The surface this nanobody covers is a mostly helical face of a DUF1311 domain-containing protein from Comamonadaceae. One stretch presents several aspartates followed by largely nonpolar side chains, and a second mixes tryptophan, leucines and alanines with histidines and glutamines.

Target sequence: MNLQKFALFAWAAALGFPSLAQPACDARADAEVDAVTREFAARSPGKGTGPAQQVWAKELHEALQAVAQRHEACRKANTPAPTAAQTQRRDGCLDANRRQFDAMDKRYQGRTLSFQEQTQWRTEQQKLLDERNACTQQK

Starting nanobody (VHH): QVQLQESGGGLVQAGGSLRLSCVASGRISGRFSMVWFRQAPGKERKFVAAIAGGTTFYAESVKGRFTISRDNAKNTVHLQMNSLKPEDTAVYYCHSFNYYTNEEYWGKGTQVTVSS

In silico complex, binder last:
């Protein structure tokens, strides 16, 4: 449980995030939010009616959505497609990994495994899965 | 995936205090705004307080009585409500918008009831 829990949390933290190659896009969005909040502070909700306060809040949300849209465009423009060399390295890594899986499968095919051999099989399988995942996370 | 959960509502006498919390679970990365709204039965949802870019905002009806704050380490936003009045009775909702991911989330709401 603890190892799986740690692995799941580490996996989730490493996956599903925007590209780490975007610090300039992040800094731009932060500066734009600072400008938006200064503008909206100058036009604070104040003593206006309830509908006026709702319009102010809706407009703030819409301004922040515009920042998010520009951030997304910035991120897309600054996320390069993989080069042919990067693709070839990834594909070669995956092919080598597949061959190692095939070799492992042959060593255990059709056998009744001892407890030690089952442990060895699980350990080897996990190592190959980890190596496969590393192929897709190349630098 | 982000989930928002409000807590801290309840029944309180006029003049009393409550502290609402909005806890975001899951992965919250980047920068986000947090807004408290409230809604009484049969009425429009109304702005109460917001925090965005380090700046706080308040509806005039709660200014001086309510304080919004953020604890980024705990992914939590609080609304400290002092000097409560019967007209503060409502369901209070937290709303989050992440301007890095263009995602918005609403909490399920927490009931605040202020008796005279």
């Amino acid at each position: 449980m603890n190892l799986q829990k740690f692995a799941l949390f580490a996996w989730a933290a490493a996956l599903g995030f925007p590209s780490l190659a975007q610090p300039a896009c992040d800094a731009r969005a932060d500066a734009e939010v600072d400008a938006v909040t200064r503008e909206f502070a100058a036009r604070s909700p104040g003593k206006g009616t309830g509908p006026a306060q709702q319009v102010w809040a809706k407009e703030l949300h819409e301004a922040l959505q515009a920042v998010a849209q520009r951030h997304e465009a910035c991120r897309k423009a600054n996320t390069p497609a993989p080069t042919a060399a990067q693709t070839q390295r990834r594909d070669g890594c995956l092919d080598a990994n597949r061959r190692q899986f095939d070799a492992m499968d042959k060593r255990y095919q059709g056998r009744t495994l001892s407890f030690q051999e089952q442990t060895q099989w699980r350990t080897e399988q996990q190592k190959l899965l980890d190596e496969r995942n590393a192929c897709t996370q190349q630098k | 995936q982000v989930q928002l959960q409000e807590s801290g509502g309840g029944l309180v006498q006029a003049g009393g205090s409550l502290r609402l919390s909005c806890v975001a679970s899951g992965r919250i990365s980047g920068r986000f705004s947090m807004v408290w709204f409230r809604q009484a039965p049969g009425k429009e949802r109304k702005f109460v307080a917001a925090i965005a870019g380090g700046t706080t905002f308040y509806a005039e009806s709660v200014k001086g009585r309510f304080t919004i704050s953020r604890d980024n380490a705990k992914n939590t936003v609080h609304l400290q409500m002092n000097s409560l009045k019967p007209e503060d009775t409502a369901v209070y909702y937290c709303h989050s918008f992440n301007y890095y991911t263009n995602e918005e989330y609403w909490g399920k709401g927490t009931q605040v009831t202020v008796s005279s």

Every structure and binding outcome here is computed, not measured. Numbering runs sequentially along each chain and follows no antibody scheme.

At the start, binder R31, Y99 and Y100 converge on target D30. Binder F97 lies against target H61, L64, Q65 and A68, while binder F47 and F57 both touch target W56.

## Step 1: M34H

Here's what M34H does to this binder: it raises predicted affinity. Neither methionine nor histidine at this CDR1 position keeps a steady contact with the target, so the contacts do not explain the gain. M34H enters the baseline.

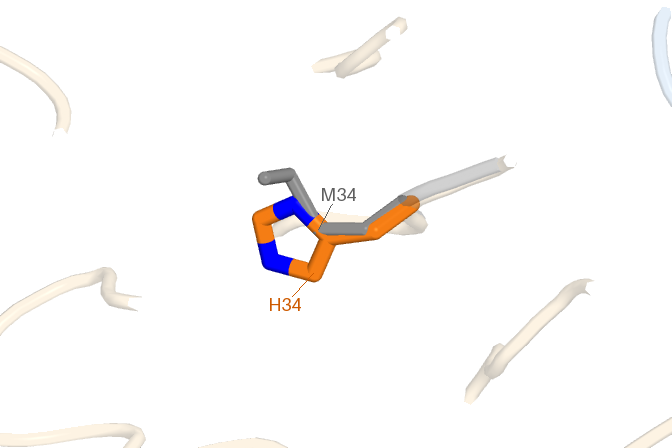
M34H, with the old side chain in gray and the new in orange; target residues, blue in close-ups, are too distant to be drawn here. Throughout, dashed lines are the polar contacts of just the one model drawn; the text goes by what most predictions agree on, which may be fewer bonds.

## Step 2: Y99W

Next is Y99W, and predicted affinity for the target worsens. In CDR3, the tyrosine rests against target A29 and V33 and hydrogen-bonds to D30. Tryptophan keeps only V33, the pose shifts, and binder Y100 also loses touch with target A29. The larger ring seems to fit poorly in this setting, and the swap is dropped.

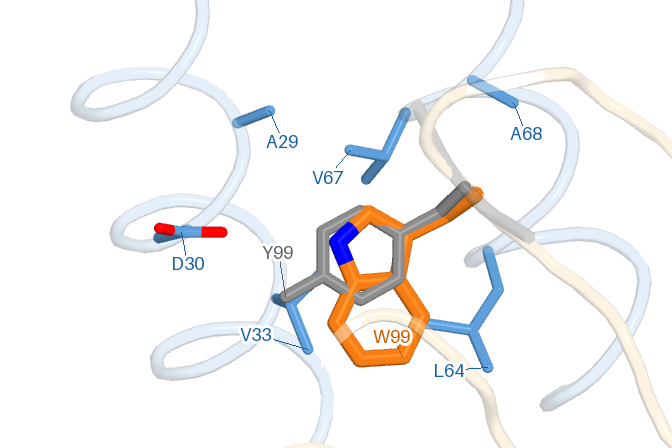
Y99W beside target A29, D30 and V33.

## Step 3: F57W/N102W

For the binder carrying F57W/N102W, modelled association is strongly disfavored relative to the baseline. Binder F57 in CDR2 had nestled among target T37, F40, A41 and W56, and binder N102 in CDR3 had touched target A68. The variant cannot be placed reliably on the target. Either tryptophan may be too bulky, but their effects cannot be separated, and neither is kept.

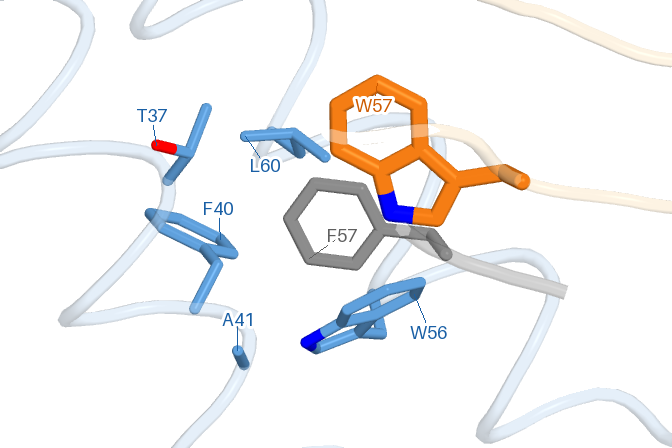
F57W with target T37, F40, A41, W56 and L60.

## Step 4: A52P/F97V

With A52P/F97V, predicted association seems to deteriorate sharply. In the baseline, binder A52 grazes target T37 and L64, and binder F97 spans target H61, L64, Q65 and A68. No trustworthy pose emerges for the pair. Valine may cover too little of that helix, or proline may distort CDR2. The baseline stands.

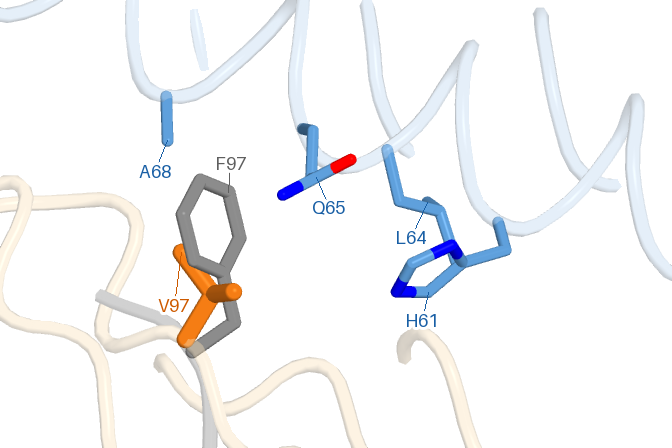
F97V with target H61, L64, Q65 and A68.

## Step 5: G53R/Y58R

What G53R/Y58R does is raise predicted affinity. Binder G53 in CDR2 only brushes target V33 and D34, whereas arginine lies along D30, V33 and D34 and forms salt bridges with the aspartates. Binder position 58 has no lasting target contact before or after. A positive charge meeting the acidic patch is the likeliest explanation, although neither swap is made alone. Both join the baseline.

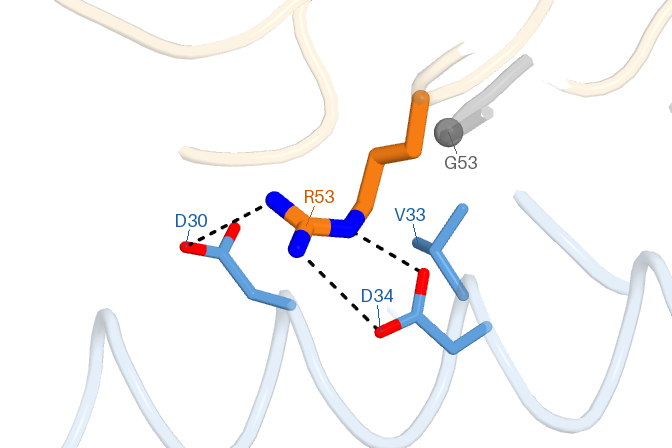
G53R with target D30, V33 and D34.

## Step 6: A52I/Y99W

Next comes A52I/Y99W, and predicted affinity improves. Binder A52 had scarcely reached target V33 and T37, while isoleucine packs against T37 and L60. Binder W99 keeps the tyrosine's contact with target V33 and, this time, the hydrogen bond to D30, though it and binder Y100 lose target A29.

Since Y99W alone hurt in step 2, fuller nonpolar packing by I52 is a plausible source of the gain. However, the baseline has since acquired R53 and R58, so tryptophan may also fit differently now. Both swaps are carried forward.

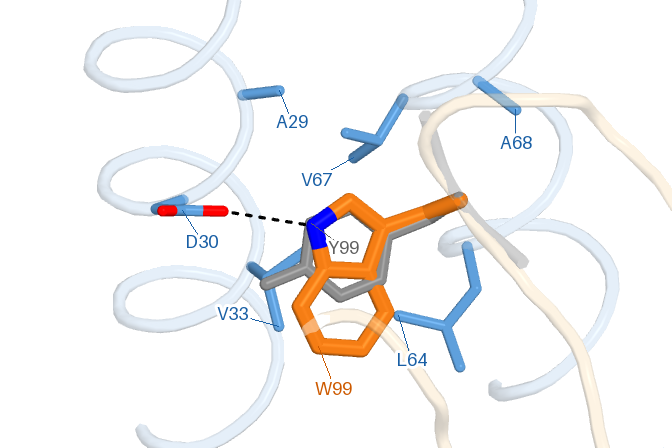
Y99W with target A29, D30, V33, L64, V67 and A68.

## Step 7: I52V

For the binder carrying I52V, computed association is on par with the baseline. Valine still touches target T37 and trades L60 for L64. Either branched nonpolar side chain appears able to reach a leucine on this part of the target. The baseline keeps I52.

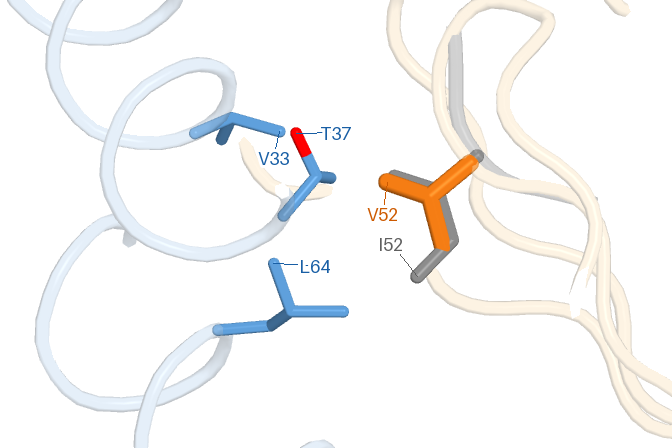
I52V with target V33, T37 and L64.

## Step 8: R53Y

With R53Y, modelled association seems to fall away steeply. The salt bridges to target D30 and D34 disappear, along with the packing on V33. The binder adopts a different pose, in which tyrosine merely skims target Q65. A neutral ring cannot pair with carboxylates as arginine does, which supports the idea that charge here helps position the binder. R53 stays.

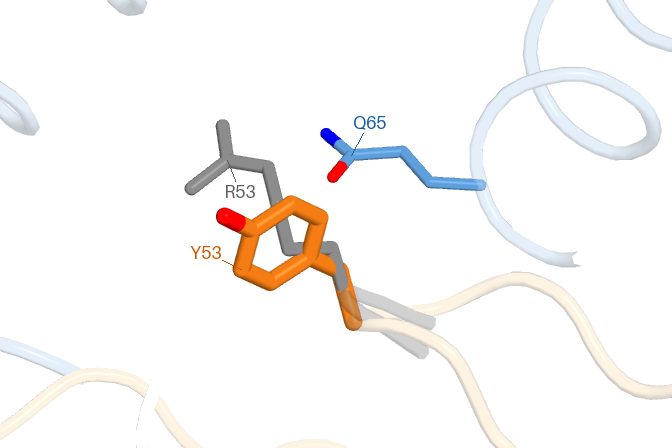
R53Y with target Q65.

## Step 9: S33D

Here's what S33D does: it greatly lowers predicted affinity. Binder S33 in CDR1 has only a glancing contact with target L64. Aspartate hydrogen-bonds to target H61 and Q65 and packs against H61, but in a different pose, so these bonds are not simply added to the existing interface. A carboxylate may be unwelcome beside the leucine in the original arrangement. The swap is set aside.

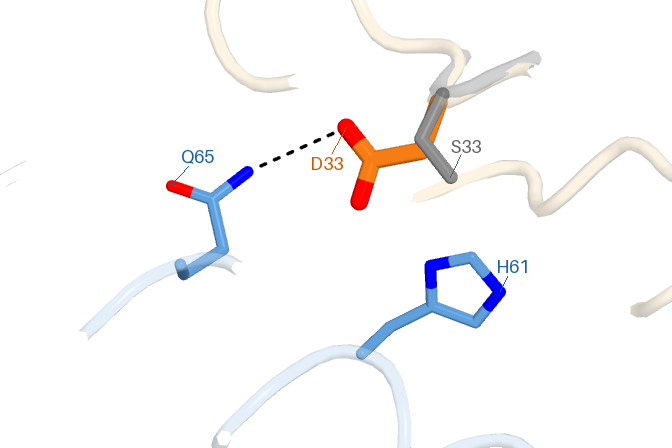
S33D with target H61 and Q65.

## Step 10: T55H

The swap is T55H, and predicted affinity is maintained. Threonine and histidine at this CDR2 position both lean on target T37, and the ring finds no new partner. There appears to be room for it but little to gain, so T55 remains.

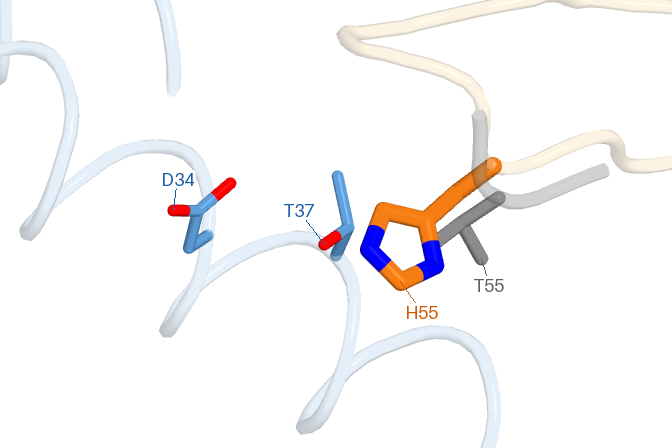
T55H with target D34 and T37.

## Step 11: Y100V/N102V

For the binder carrying Y100V/N102V, predicted association is disfavored relative to the baseline. Binder Y100 packs against target D26, D30 and H71 and hydrogen-bonds to D30. Valine retains only the packing and backbone hydrogen bond with H71. Binder position 102 touches target A68 either way.

The pose shifts, bringing binder R31 onto target D26 and binder E60 onto target K47. Losing the tyrosine's reach to the aspartates is the more evident cost, though it is not isolated. Neither swap is kept.

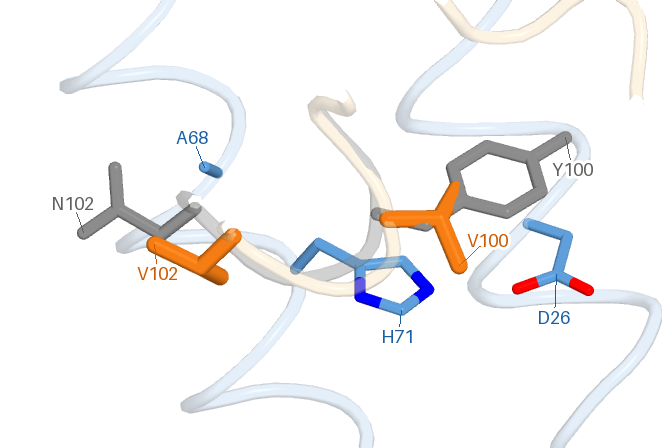
Y100V/N102V with target D26, A68 and H71.

## Step 12: F57L/A59D

With F57L/A59D, computed association seems to hold. Leucine keeps target A41 and W56 but gives up T37 and F40. Binder D59 settles against target Q53, which alanine hardly reached, and in the shifted pose binder F47 adds packing and a backbone hydrogen bond to that glutamine. Gains may offset losses, or both may matter little. The baseline is unchanged.

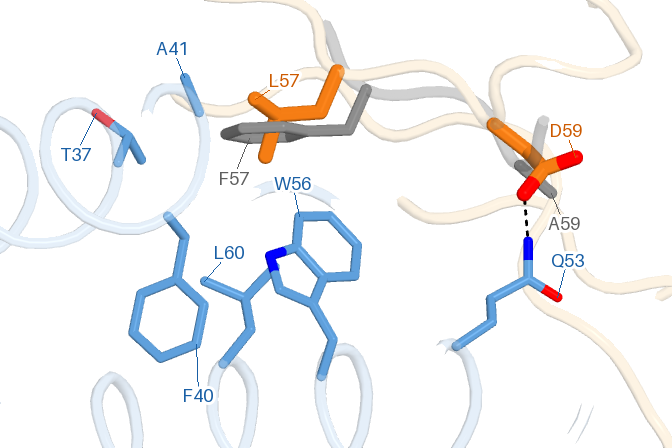
F57L/A59D with target T37, F40, A41, Q53 and W56.

## Step 13: T55L/F97Y

The effect of T55L/F97Y is to lower predicted affinity severely. Binder T55 had touched target T37, and binder F97 had covered target H61, L64, Q65 and A68. The variant has no dependable pose to compare. Because position 55 tolerated histidine, suspicion falls on the added hydroxyl at 97, which may lack room or a polar partner, but leucine is not cleared. Both are dropped.

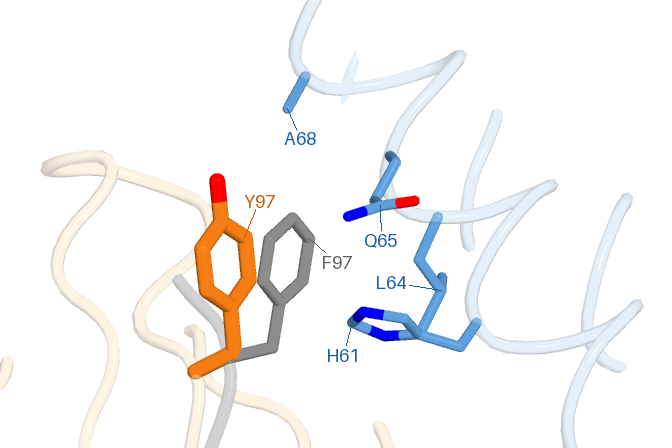
F97Y, laid onto the baseline pose, with target H61, L64, Q65 and A68.

## Step 14: N102P

Next is N102P, and predicted affinity stays about the same. Proline touches target A68 as asparagine does. Elsewhere, binder E60 picks up target K47 and binder W99 picks up target A68, without clear benefit. The amide at position 102 appears dispensable, but the baseline retains N102.

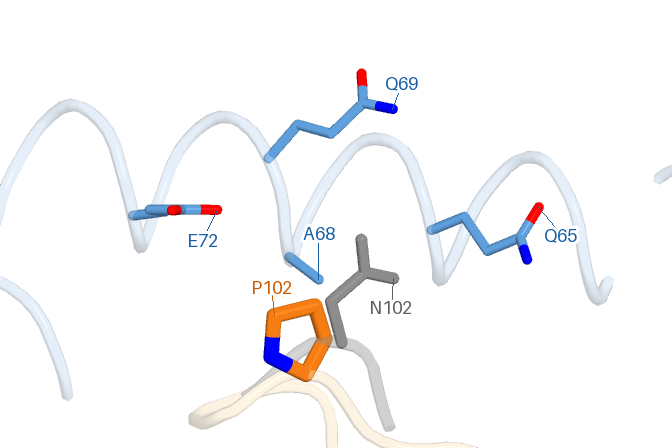
N102P with target Q65, A68, Q69 and E72.

## Step 15: F57L

For the binder carrying F57L alone, modelled association is level with the baseline. Leucine again holds target A41 and W56 while losing T37 and F40, and binder E60 gains target K47. Leucine therefore needs no compensation from A59D, which suggests that a smaller nonpolar side chain suffices here. F57 stays.

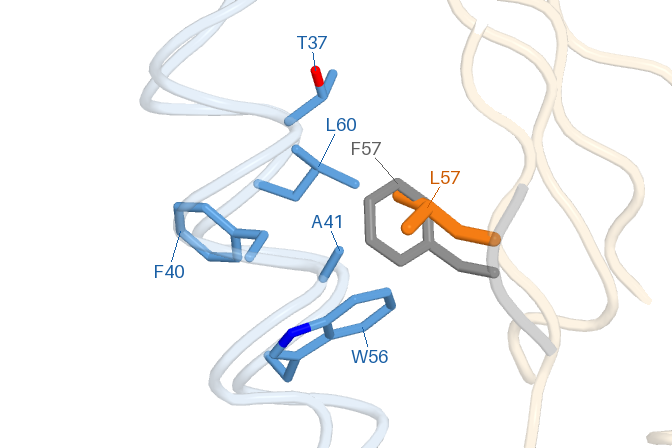
F57L with target T37, F40, A41, W56 and L60.

## Step 16: S33D/Y100W

With S33D/Y100W, predicted association seems to deteriorate badly. In the baseline, binder S33 sits at the edge of target L64 and binder Y100 engages target D26, D30 and H71. The variant's placement is too uncertain to assign contacts. S33D was very damaging by itself and could account for the result, so little can be concluded about Y100W. Neither is adopted.

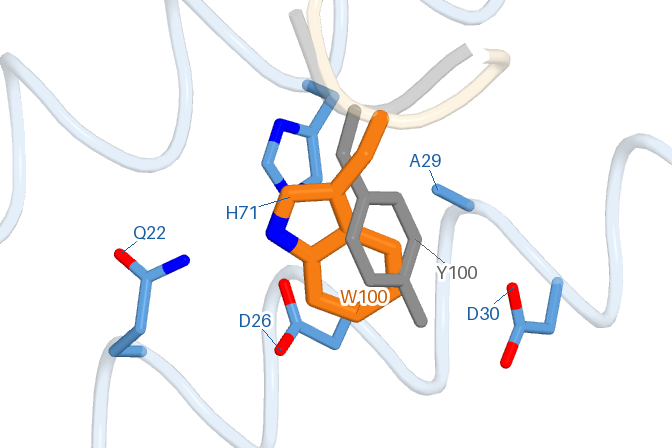
Y100W, laid onto the baseline pose, with target Q22, D26, A29, D30 and H71.

## The resulting design

The best design is the baseline set in step 6, carrying M34H/A52I/G53R/Y58R/Y99W. Its predicted binding is far better than that of the start, and its interface is modelled with confidence.

Final sequence: QVQLQESGGGLVQAGGSLRLSCVASGRISGRFSHVWFRQAPGKERKFVAAIIRGTTFRAESVKGRFTISRDNAKNTVHLQMNSLKPEDTAVYYCHSFNWYTNEEYWGKGTQVTVSS

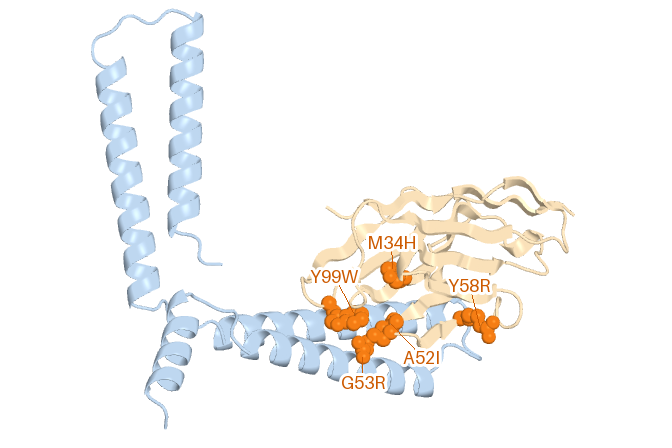
The whole final complex, with the target in pale blue, the binder in pale orange and side chains that differ from the start as orange spheres.

## What this target wants

At the target's acidic patch, the predictions favor positive charge and hydrogen-bond donors. The clearest case is arginine at binder position 53, pairing with target D30 and D34. Binder Y100 and W99 also hydrogen-bond to target D30, though tryptophan's fit at 99 depends on its surroundings.

Across the nonpolar surface, they favor hydrophobic side chains of suitable size: isoleucine or valine at binder position 52 against target T37 and a nearby leucine, and phenylalanine or leucine at binder position 57 against target A41 and W56. Binder F97 is worth preserving over target H61, L64, Q65 and A68, although it is only ever replaced alongside another swap. Binder F47 on target W56 and binder E104 on target H61 persist but are untested. Binder positions 55 and 102 accept histidine and proline respectively, while H34 and R58 are retained with no contact to explain a role.

The predictions argue against trading binder R53 for a neutral ring or putting aspartate at binder position 33. With less certainty, because the swaps come in pairs, they also discourage proline at binder position 52, tryptophan at 57 or 102, valine or tyrosine at 97, and shortening Y100.